The target was a thioredoxin from Bacteroidales: MVAADASAPLGKGLVKNGLPVIVDFSAEWCPPCRKLKPIFTELKGVYAGKVDFVTVNVDSMPELSQDFRVESIPALIYLNAEGEEIYRSVGFQTGEQIKSDISKYFSK

The starting binder was an antibody Fv: VH: QVQLVQSGAEVKKPGASVKVSCKASGYTSTYSSIHWVRQAPGQGLEWMGETFPGYDYTTYNEKFKGKATMTRDTSTSTAYMELSSLRSEDTAVYYCTIDLGKPPGLDYWGQGTLVTVSS VL: DIVMTQTPLSLSVTPGQPASISCRSSQSLVDSDGNTYLEWYLQKPGQSPKLLIYKVSNRASGVPDRFSGSGSGTGFTLKISRVEAEDVGVYYCFQDGYIPSTFGGGTKLEIK

Structure prediction before any mutation:
């Protein structure tokens, strides 16, 4: 018997060009989200071609936030190149913490 | 109506430490943040750091890393700022203030706590 | 660190006349969503600071409509259309979008 079809990973549509992705779930009314945004923008430049960085506004994309079961923001969700979630953090993170998590969870 | 009430004035000798409290009443949300602001005598306002009460994390002005430690107790709605190894230049009024997130801005301020460091 | 530079350092204004205070940031305060977390505060003598303006141009609750804010990018202005005696104090601009959050040096307003 052939194996049953598996559903595509939840984050498949967020993966471009075969790169792992960090998804930032955020909102305008969230003070730590505001402070994370410049950090995220800087890291997007540092990891160009190696890791993609995507911001999702939970007010404009509530279904995506619900699908990932994001209950608190900011939330950073780490997707491998197949779109599978391999790690998440909730709450404010420094650029150094994010770089450390990239090294730990994304093989170079 | 949100109110922030700070602990009273302190006189300390160089080398001591001090812990200033800031009790919030009225309303506090998971996404509000508490800032600490210093004002030395005759000087302007200086941002020291921000604590995110819903997440156990603080961002510091680099100038105050190692000098200031900001903590909170969510069960009592109280934020704390401890200053260590006090020097005369730490003499200032220290304010706590809160950003509720909607709308943004530091709309509620404590009355300030004067910390005087003298020998 | 983003340096916030206010001009003038002080001004004396005849009651009923307008006043204008400038604030310039060392880099653009516009974030990737197009928001600018630039605020204005008044500290009256012997008091804690009070929020006047948030997000460049929005008056905080209870702030008289004679106060207005404007600007974009790196240049911002607080205007008082008709200065009153109660407006005496030190005005600060403040950016709260980038760590560390930074105050301007202050502008002292006096009545002449």
């Amino acid at each position: 018997m052939v194996a049953a079809d598996a559903s595509a990973p939840l984050g498949k549509g967020l993966v471009k060009n075969g790169l792992p992705v960090i998804v930032d779930f955020s909102a305008e009314w969230c003070p730590p989200c505001r402070k994370l945004k410049p950090i995220f923008t800087e890291l997007k430049g540092v990891y160009a071609g190696k890791v993609d960085f995507v911001t999702v506004n939970v007010d404009s994309m509530p279904e995506l936030s619900q699908d990932f079961r994001v209950e608190s923001i900011p939330a950073l969700i780490y997707l491998n190149a197949e779109g599978e979630e391999i790690y998440r953090s909730v709450g404010f993170q420094t650029g150094e913490q994010i770089k450390s998590d990239i090294s730990k969870y994304f093989s170079k | 109506q949100v109110q922030l009430v700070q602990s009273g004035a302190e006189v300390k000798k160089p080398g001591a430490s001090v812990k200033v409290s800031c009790k919030a009443s009225g309303y506090t949300s998971t996404y509000s943040s508490i800032h600490w602001v210093r004002q030395a005598p005759g000087q302007g306002l200086e941002w020291m750091g921000e604590t995110f009460p819903g997440y156990d994390y603080t961002t510091y002005n680099e100038k105050f890393k190692g000098k200031a430690t900001m903590t909170r107790d969510t069960s009592t709605s109280t934020a704390y700022m401890e200053l260590s190894s006090l020097r005369s230049e730490d003499t200032a009024v220290y304010y706590c203030t809160i950003d509720l997130g909607k709308p943004p801005g530091l709309d509620y301020w404590g009355q300030g706590t004067l910390v005087t460091v003298s020998s | 660190d983003i340096v916030m530079t206010q001009t003038p350092l002080s001004l004396s204004v005849t009651p009923g006349q307008p006043a204008s205070i400038s604030c310039r940031s060392s880099q653009s305060l516009v974030d990737s969503d197009g928001n600018t977390y630039l605020e204005w505060y008044l500290q009256k003598p012997g008091q804690s600071p009070k929020l006047l303006i948030y997000k460049v141009s929005n008056r905080a609750s209870g702030v008289p409509d004679r106060f207005s804010g404007s600007g974009s990018g790196t240049g911002f202005t607080l205007k008082i259309s008709r200065v009153e005696a109660e407006d005496v104090g030190v005005y600060y601009c403040f950016q709260d979008g980038y760590i560390p959050s930074t105050f301007g040096g202050g502008t002292k307003l006096e009545i002449k």

The site centred on the target's Trp29-Cys30-Pro31-Pro32 segment. Beside it lay acidic Glu28 and a helix presenting Arg34, Lys35, Lys37, Pro38 and Thr41, while Ile73, Val90, Gly91 and Phe92 formed a nonpolar patch. Binder residues are labelled VH or VL and numbered sequentially along each chain; unlabelled residues belong to the target. All structures were computed, and every verdict on binding came from a predicted interface score, not a measurement. Each step modified the incumbent, the best design up to that point.

The first step put glutamate in place of VH Asp99, which formed a salt bridge with Arg34. The variant was far inferior by the score. Glutamate kept the bridge and reached Pro31, and VH Tyr55 gained a hydrogen bond to Ser72, but VH Tyr31 lost its bond to the Ile73 backbone. The longer side chain may have shifted the pose at a cost that nothing here offset.

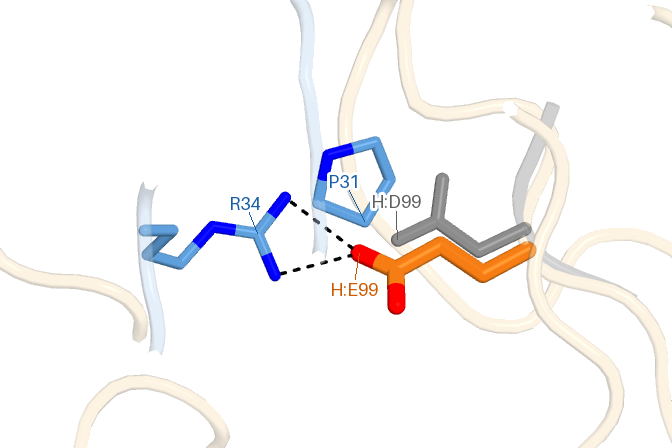
Glutamate (orange) in place of VH Asp99 (gray), with the target's Pro31 and Arg34 (blue). Only one of the repeated predictions is pictured each time, with dashes for its possible hydrogen bonds; some don't hold up in repeat predictions, and the text doesn't count them.

The second step combined leucine in place of VH Ser33, tryptophan in place of VL Asp33, arginine in place of VL Tyr37 and tryptophan in place of VL Gly97. The aspartate had paired with Lys37 and the tyrosine had rested on Arg34; the other two only grazed the target. By the score, this design was greatly inferior. Both tryptophans reached Arg34, but the Lys37 salt bridge and the VH Tyr31 hydrogen bond disappeared. The new arginine bonded to the Glu28 backbone while lying close to Arg34, so repulsion plausibly contributed.

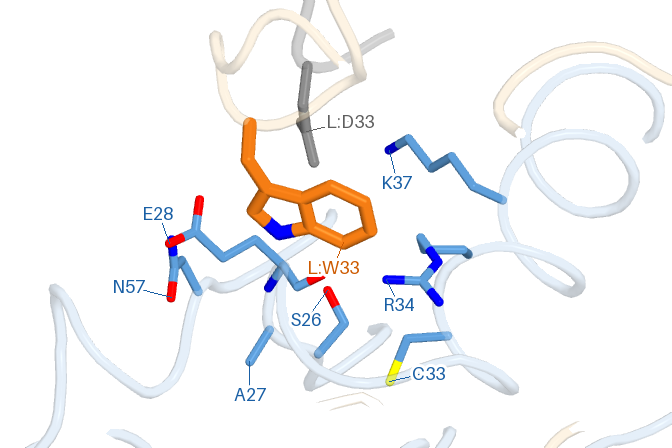
Tryptophan in place of VL Asp33, with Glu28, Cys33, Arg34 and Lys37 among the residues shown.

Next came leucine in place of VH Gly101, whose backbone was hydrogen-bonded to Arg34. The score marked it as much inferior, and no reliable pose emerged. This turn of CDR-H3 may have lacked room for a side chain, or needed a conformation that glycine adopts most easily.

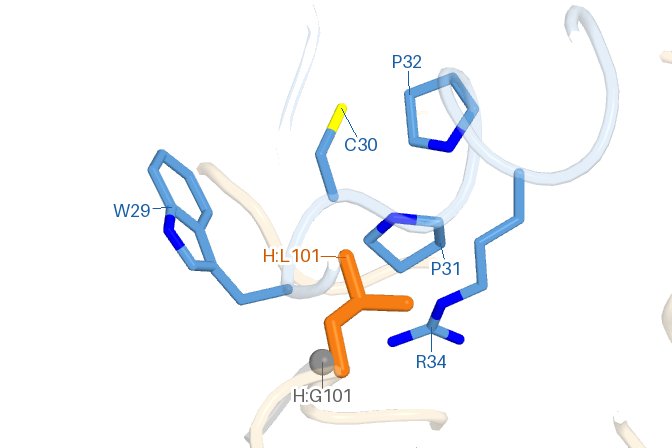
Leucine in place of VH Gly101, overlaid on the earlier pose beside Trp29, Pro31 and Arg34.

The fourth step used serine in place of VH Gly101, glutamate in place of VL Asp33 and lysine in place of VL Asn35. The original residues had bonded to Arg34, Lys37 and Glu28, respectively. The result was inferior by a wide margin. Glutamate kept the Lys37 bridge, lysine formed one with Glu28, and serine bonded to the Trp29 backbone. However, the backbone bond to Arg34 and the VH Tyr31 bond to Ile73 were lost. A preference for glycine would fit, although it was not isolated here.

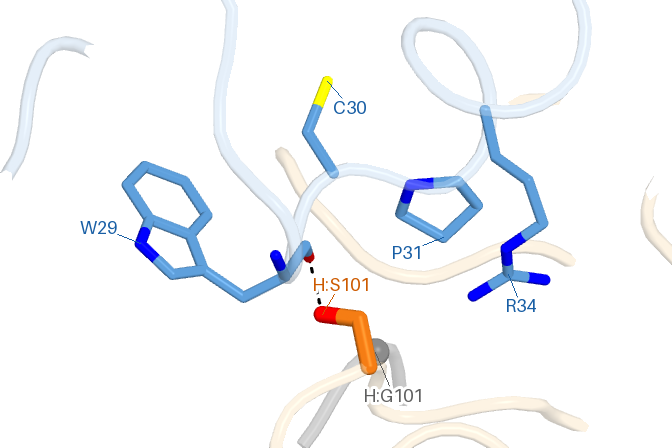
Serine in place of VH Gly101, near Trp29, Cys30, Pro31 and Arg34.

The fifth step introduced alanine in place of VH Tyr31, phenylalanine in place of VH Tyr55, asparagine in place of VL Asp31 and threonine in place of VL Asp33. Both tyrosines had hydrogen-bonded to the Ile73 backbone, the first also touching Trp29 and the second Pro32, Val90 and Gly91. Both aspartates had met Lys37. The design scored as far inferior and could not be placed with confidence. Removing two hydroxyls, a ring and two negative charges probably weakened both sides of the interface.

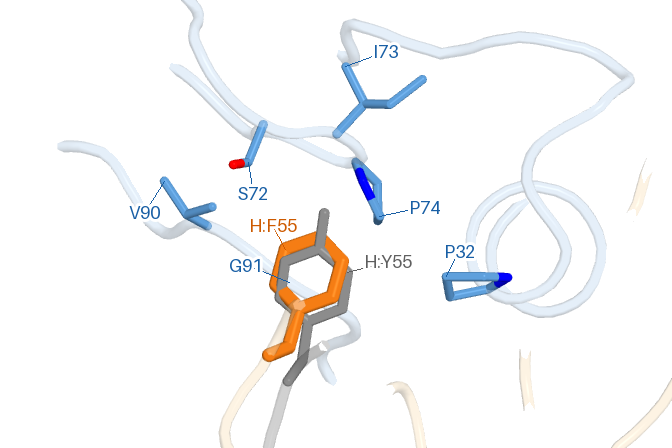
Phenylalanine in place of VH Tyr55, with Pro32, Ser72, Ile73, Pro74, Val90 and Gly91.

Threonine was then tried in place of VL Ser32, which only brushed Lys37 and Thr41. This mutation was inferior by the score. The threonine settled against Thr41 and VH Tyr55 left Ser72, small changes that did not explain the decline.

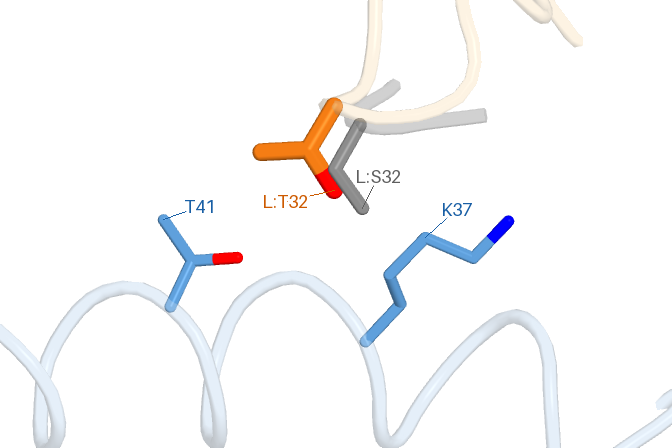
Threonine in place of VL Ser32, beside Lys37 and Thr41.

The seventh step placed isoleucine in place of VH Phe52, threonine in place of VH Tyr57, tryptophan in place of VH Thr59 and proline in place of VL Lys55. All three VH residues had contacted Phe92, VH Phe52 also touching Pro32, while the lysine had paired with Glu28. Once more the score showed a greatly inferior design, and its pose was uncertain. Rebuilding the surface around Phe92 while removing a salt bridge may have cost too much complementarity.

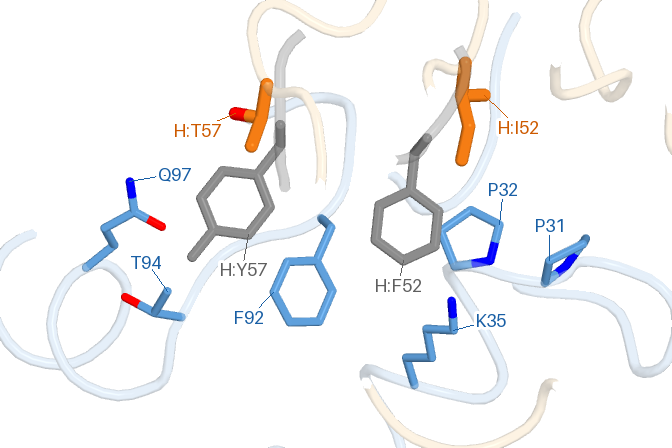
Isoleucine in place of VH Phe52 and threonine in place of VH Tyr57, near Pro32, Lys35 and Phe92.

In the eighth step, valine stood in place of VH Thr59, isoleucine in place of VH Lys102 and glutamate in place of VL Tyr37. The originals had lain against Phe92, Trp29 and Arg34, respectively. The combination proved far inferior. Each partner was retained and glutamate added a salt bridge to Arg34, but VH Tyr55 no longer packed against Ser72 or Ile73. One possibility is that the extra charge poorly replaced a ring over the arginine.

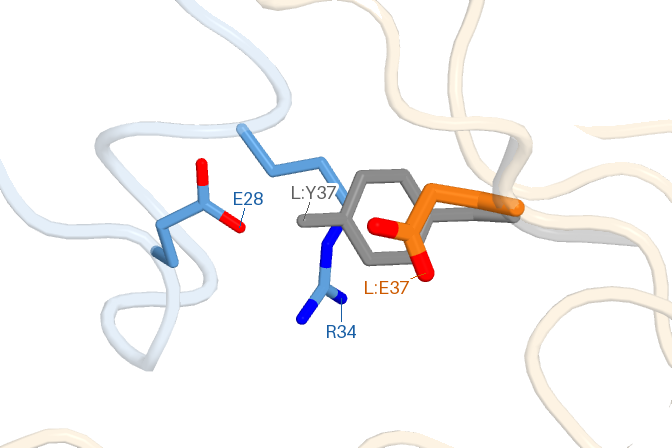
Glutamate in place of VL Tyr37, with Glu28 and Arg34.

The ninth step tested aspartate in place of VL Tyr98, which lay on Pro38. The score judged it inferior. Aspartate still touched Pro38, while VH Tyr55 again lost its packing on Ser72 and Ile73. A small charged group was probably a poorer partner than an aromatic ring for nonpolar proline.

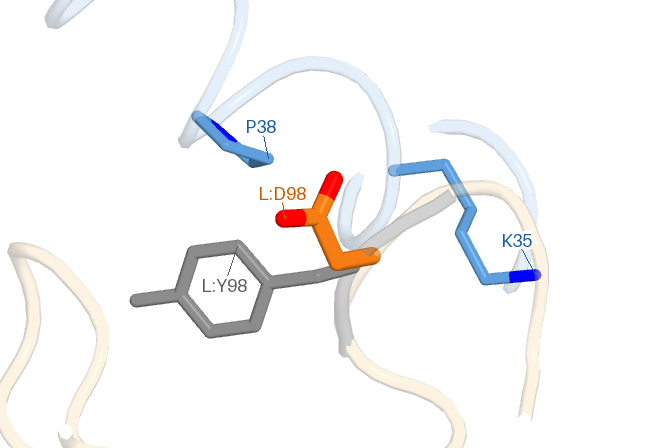
Aspartate in place of VL Tyr98, near Lys35 and Pro38.

The tenth step brought leucine in place of VH Tyr31, aspartate in place of VH Tyr57, asparagine in place of VH Asp99 and tryptophan in place of VL Tyr37. The first had engaged Trp29 and Ile73, the second Phe92, and the other two Arg34. This variant was much inferior by the score and yielded no dependable pose. The likely liabilities were a lost hydroxyl, a lost salt bridge and a charge beside Phe92, which could not be separated.

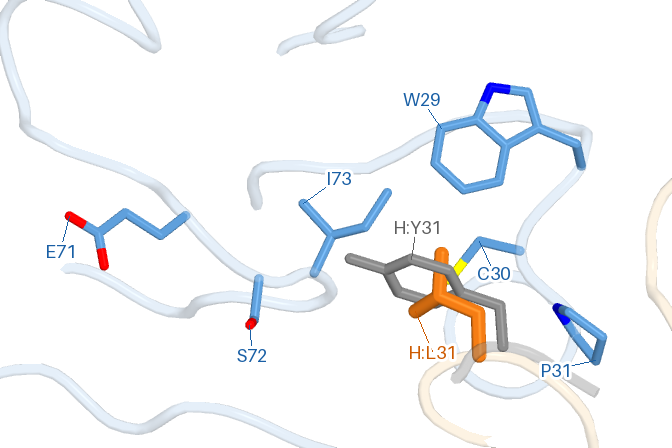
Leucine in place of VH Tyr31, with Trp29, Cys30, Ser72 and Ile73 among its neighbours.

The eleventh step examined tryptophan alone in place of VL Tyr37, the ring resting on Arg34. By the score it was superior, and it became the incumbent. Tryptophan contacted Glu28 as well as Arg34, although VL Asp31 drew back from Lys37 and VH Tyr55 from Ser72. The broader indole probably covered the arginine better, offering an electron-rich face to its positive charge.

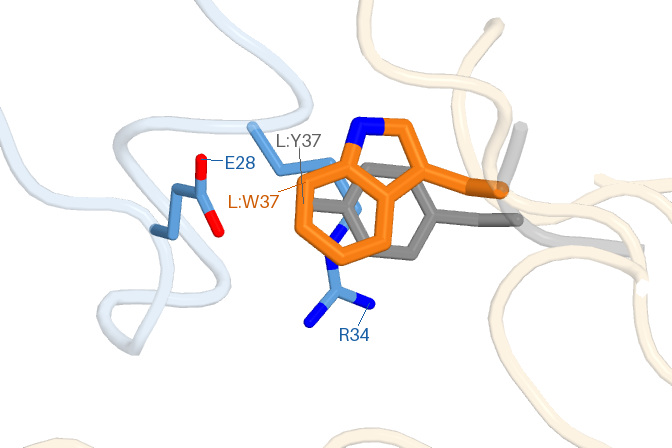
Tryptophan in place of VL Tyr37, with Glu28 and Arg34.

Onto this design went serine in place of VH Glu50, threonine in place of VH Tyr55 and tryptophan in place of VL Asp31. The glutamate had paired with Lys35, the tyrosine had bonded to Ile73 and covered Gly91, and the aspartate had scarcely reached Lys37. The outcome was far inferior by the score, with no trustworthy pose. The shorter VH side chains presumably could not reach their former partners.

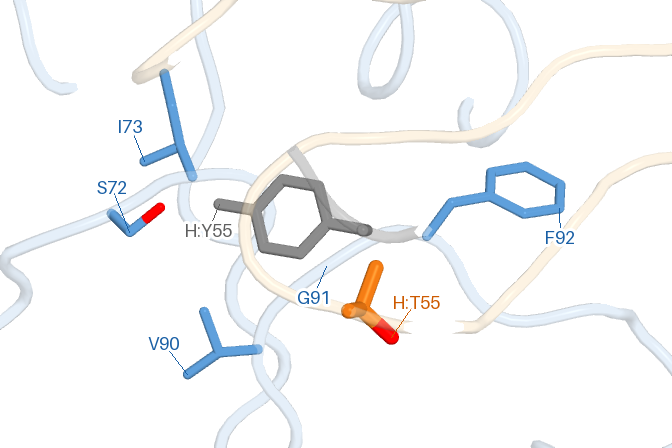
Threonine in place of VH Tyr55, near Ser72, Ile73, Val90, Gly91 and Phe92.

The thirteenth step joined glutamate in place of VH Asp99, arginine in place of VH Lys102, asparagine in place of VL Asp96 and leucine in place of VL Gly97. VH Asp99 had paired with Arg34, and VL Asp96 with both Arg34 and Lys35; the lysine had touched Trp29, and the glycine had only skimmed the helix. The score found the set superior, and all four mutations were carried forward.

Leucine now packed against Arg34 and Pro38, asparagine hydrogen-bonded to Lys35 and, through its backbone, to Arg34, and arginine stayed on Trp29. Glutamate again bridged to Arg34 and touched Pro31, and VH Tyr31 again lost its hydrogen bond. Since glutamate alone had been harmful, its companions probably compensated, perhaps by filling space over the helix.

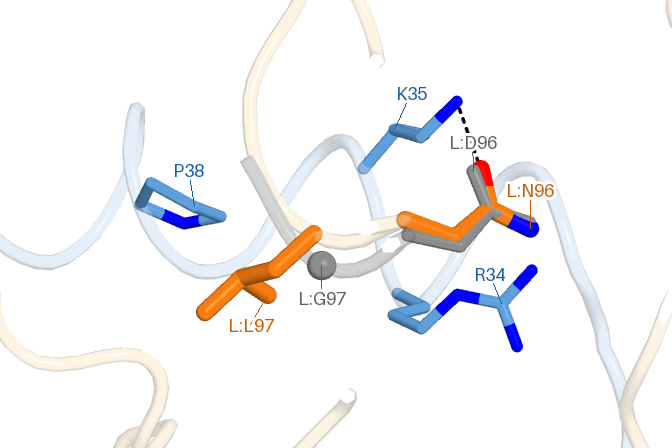
Asparagine in place of VL Asp96 and leucine in place of VL Gly97, with Arg34, Lys35 and Pro38.

Lysine followed in place of VL Asp33, the salt-bridge partner of Lys37. Against the new incumbent it scored as greatly inferior. The lysine hardly met Glu28 or Lys37, and VL Trp37 lost Glu28, while VH Ser33 and VH Pro53 lost Pro31 and Pro32. Repulsion from Lys37 was a likely cause.

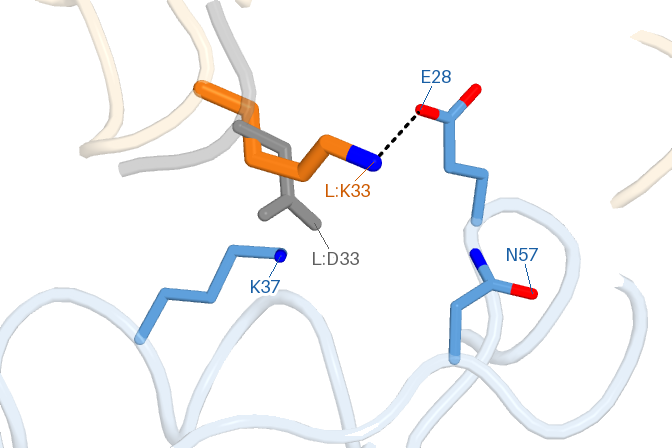
Lysine in place of VL Asp33, with Glu28, Lys37 and Asn57.

The fifteenth step comprised isoleucine in place of VH Pro53, aspartate back in place of VH Glu99 and proline in place of VL Asp33. The outgoing residues had touched Pro32, paired with Arg34 and paired with Lys37, respectively. This design was superior by the score and replaced the incumbent. Isoleucine made no lasting contact, proline packed against Lys37, and aspartate kept the Arg34 bridge. VL Asn96 lost its backbone bond, but VH Tyr31 regained its bond to Ile73 and reached Cys30. The reversion may have relieved strain, consistent with the first step, though no mutation could be credited individually.

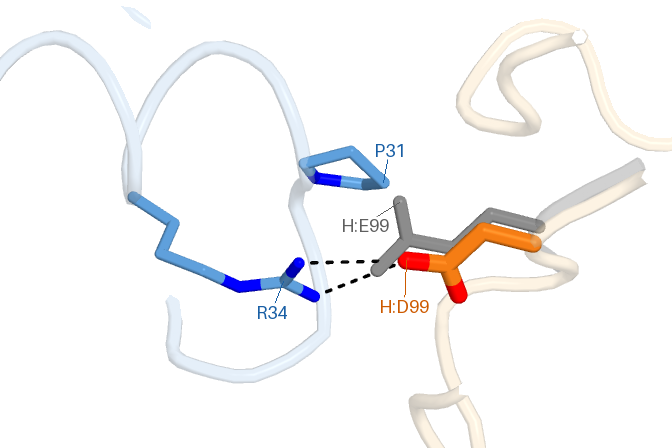
Aspartate in place of VH Glu99, with Pro31 and Arg34.

Proline was then put in place of VL Trp37, which lay on Arg34. The score showed it to be inferior. Proline still touched Arg34, but VL Leu97 lost that contact and VL Pro33 lost Lys37. The large ring had probably both covered the arginine and supported the neighbouring packing.

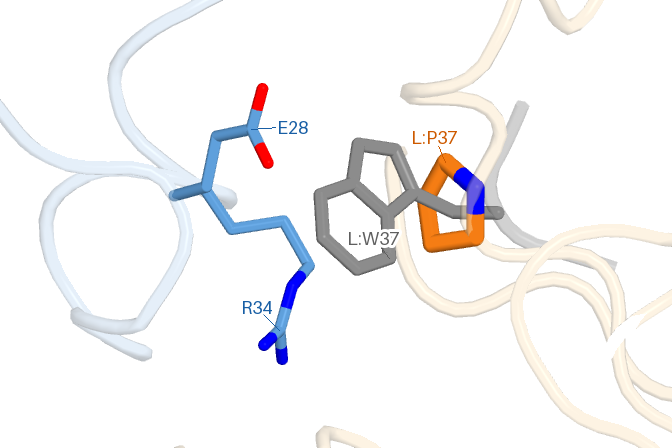
Proline in place of VL Trp37, with Glu28 and Arg34.

The best design was therefore that of the fifteenth step: VH: QVQLVQSGAEVKKPGASVKVSCKASGYTSTYSSIHWVRQAPGQGLEWMGETFIGYDYTTYNEKFKGKATMTRDTSTSTAYMELSSLRSEDTAVYYCTIDLGRPPGLDYWGQGTLVTVSS VL: DIVMTQTPLSLSVTPGQPASISCRSSQSLVDSPGNTWLEWYLQKPGQSPKLLIYKVSNRASGVPDRFSGSGSGTGFTLKISRVEAEDVGVYYCFQNLYIPSTFGGGTKLEIK

It carried VH Ile53 and VH Arg102, with VL Pro33, VL Trp37, VL Asn96 and VL Leu97. It was far superior to the start by the score, and its interface was predicted with confidence.

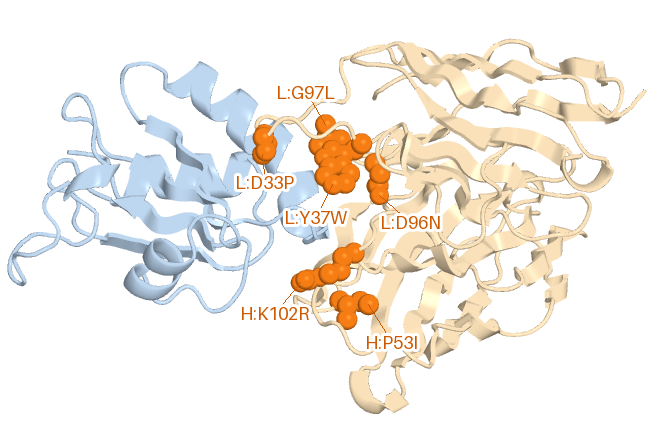
The final complex, with the target pale blue, the binder pale orange and side chains that differ from the start as orange spheres.

The predictions favored surrounding Arg34 with a short acid at VH 99 and a broad aromatic at VL 37, while retaining glycine at VH 101 and a ring at VL 98 over Pro38. Evidence from combined mutations also supported leucine at VL 97, tyrosines at VH 31 and VH 55 for the Ile73 backbone, and VH Phe52 and VH Tyr57 around Phe92. VH Glu50 and VL Lys55 supplied complementary charges for Lys35 and Glu28, whereas the acids at VL 33 and VL 96 could be replaced in suitable company. The predictions disfavored positive charge facing Lys37, bulk at VH 101, threonine at VL 32 and the removal of several anchoring contacts at once. An added salt bridge did not by itself ensure stronger predicted binding.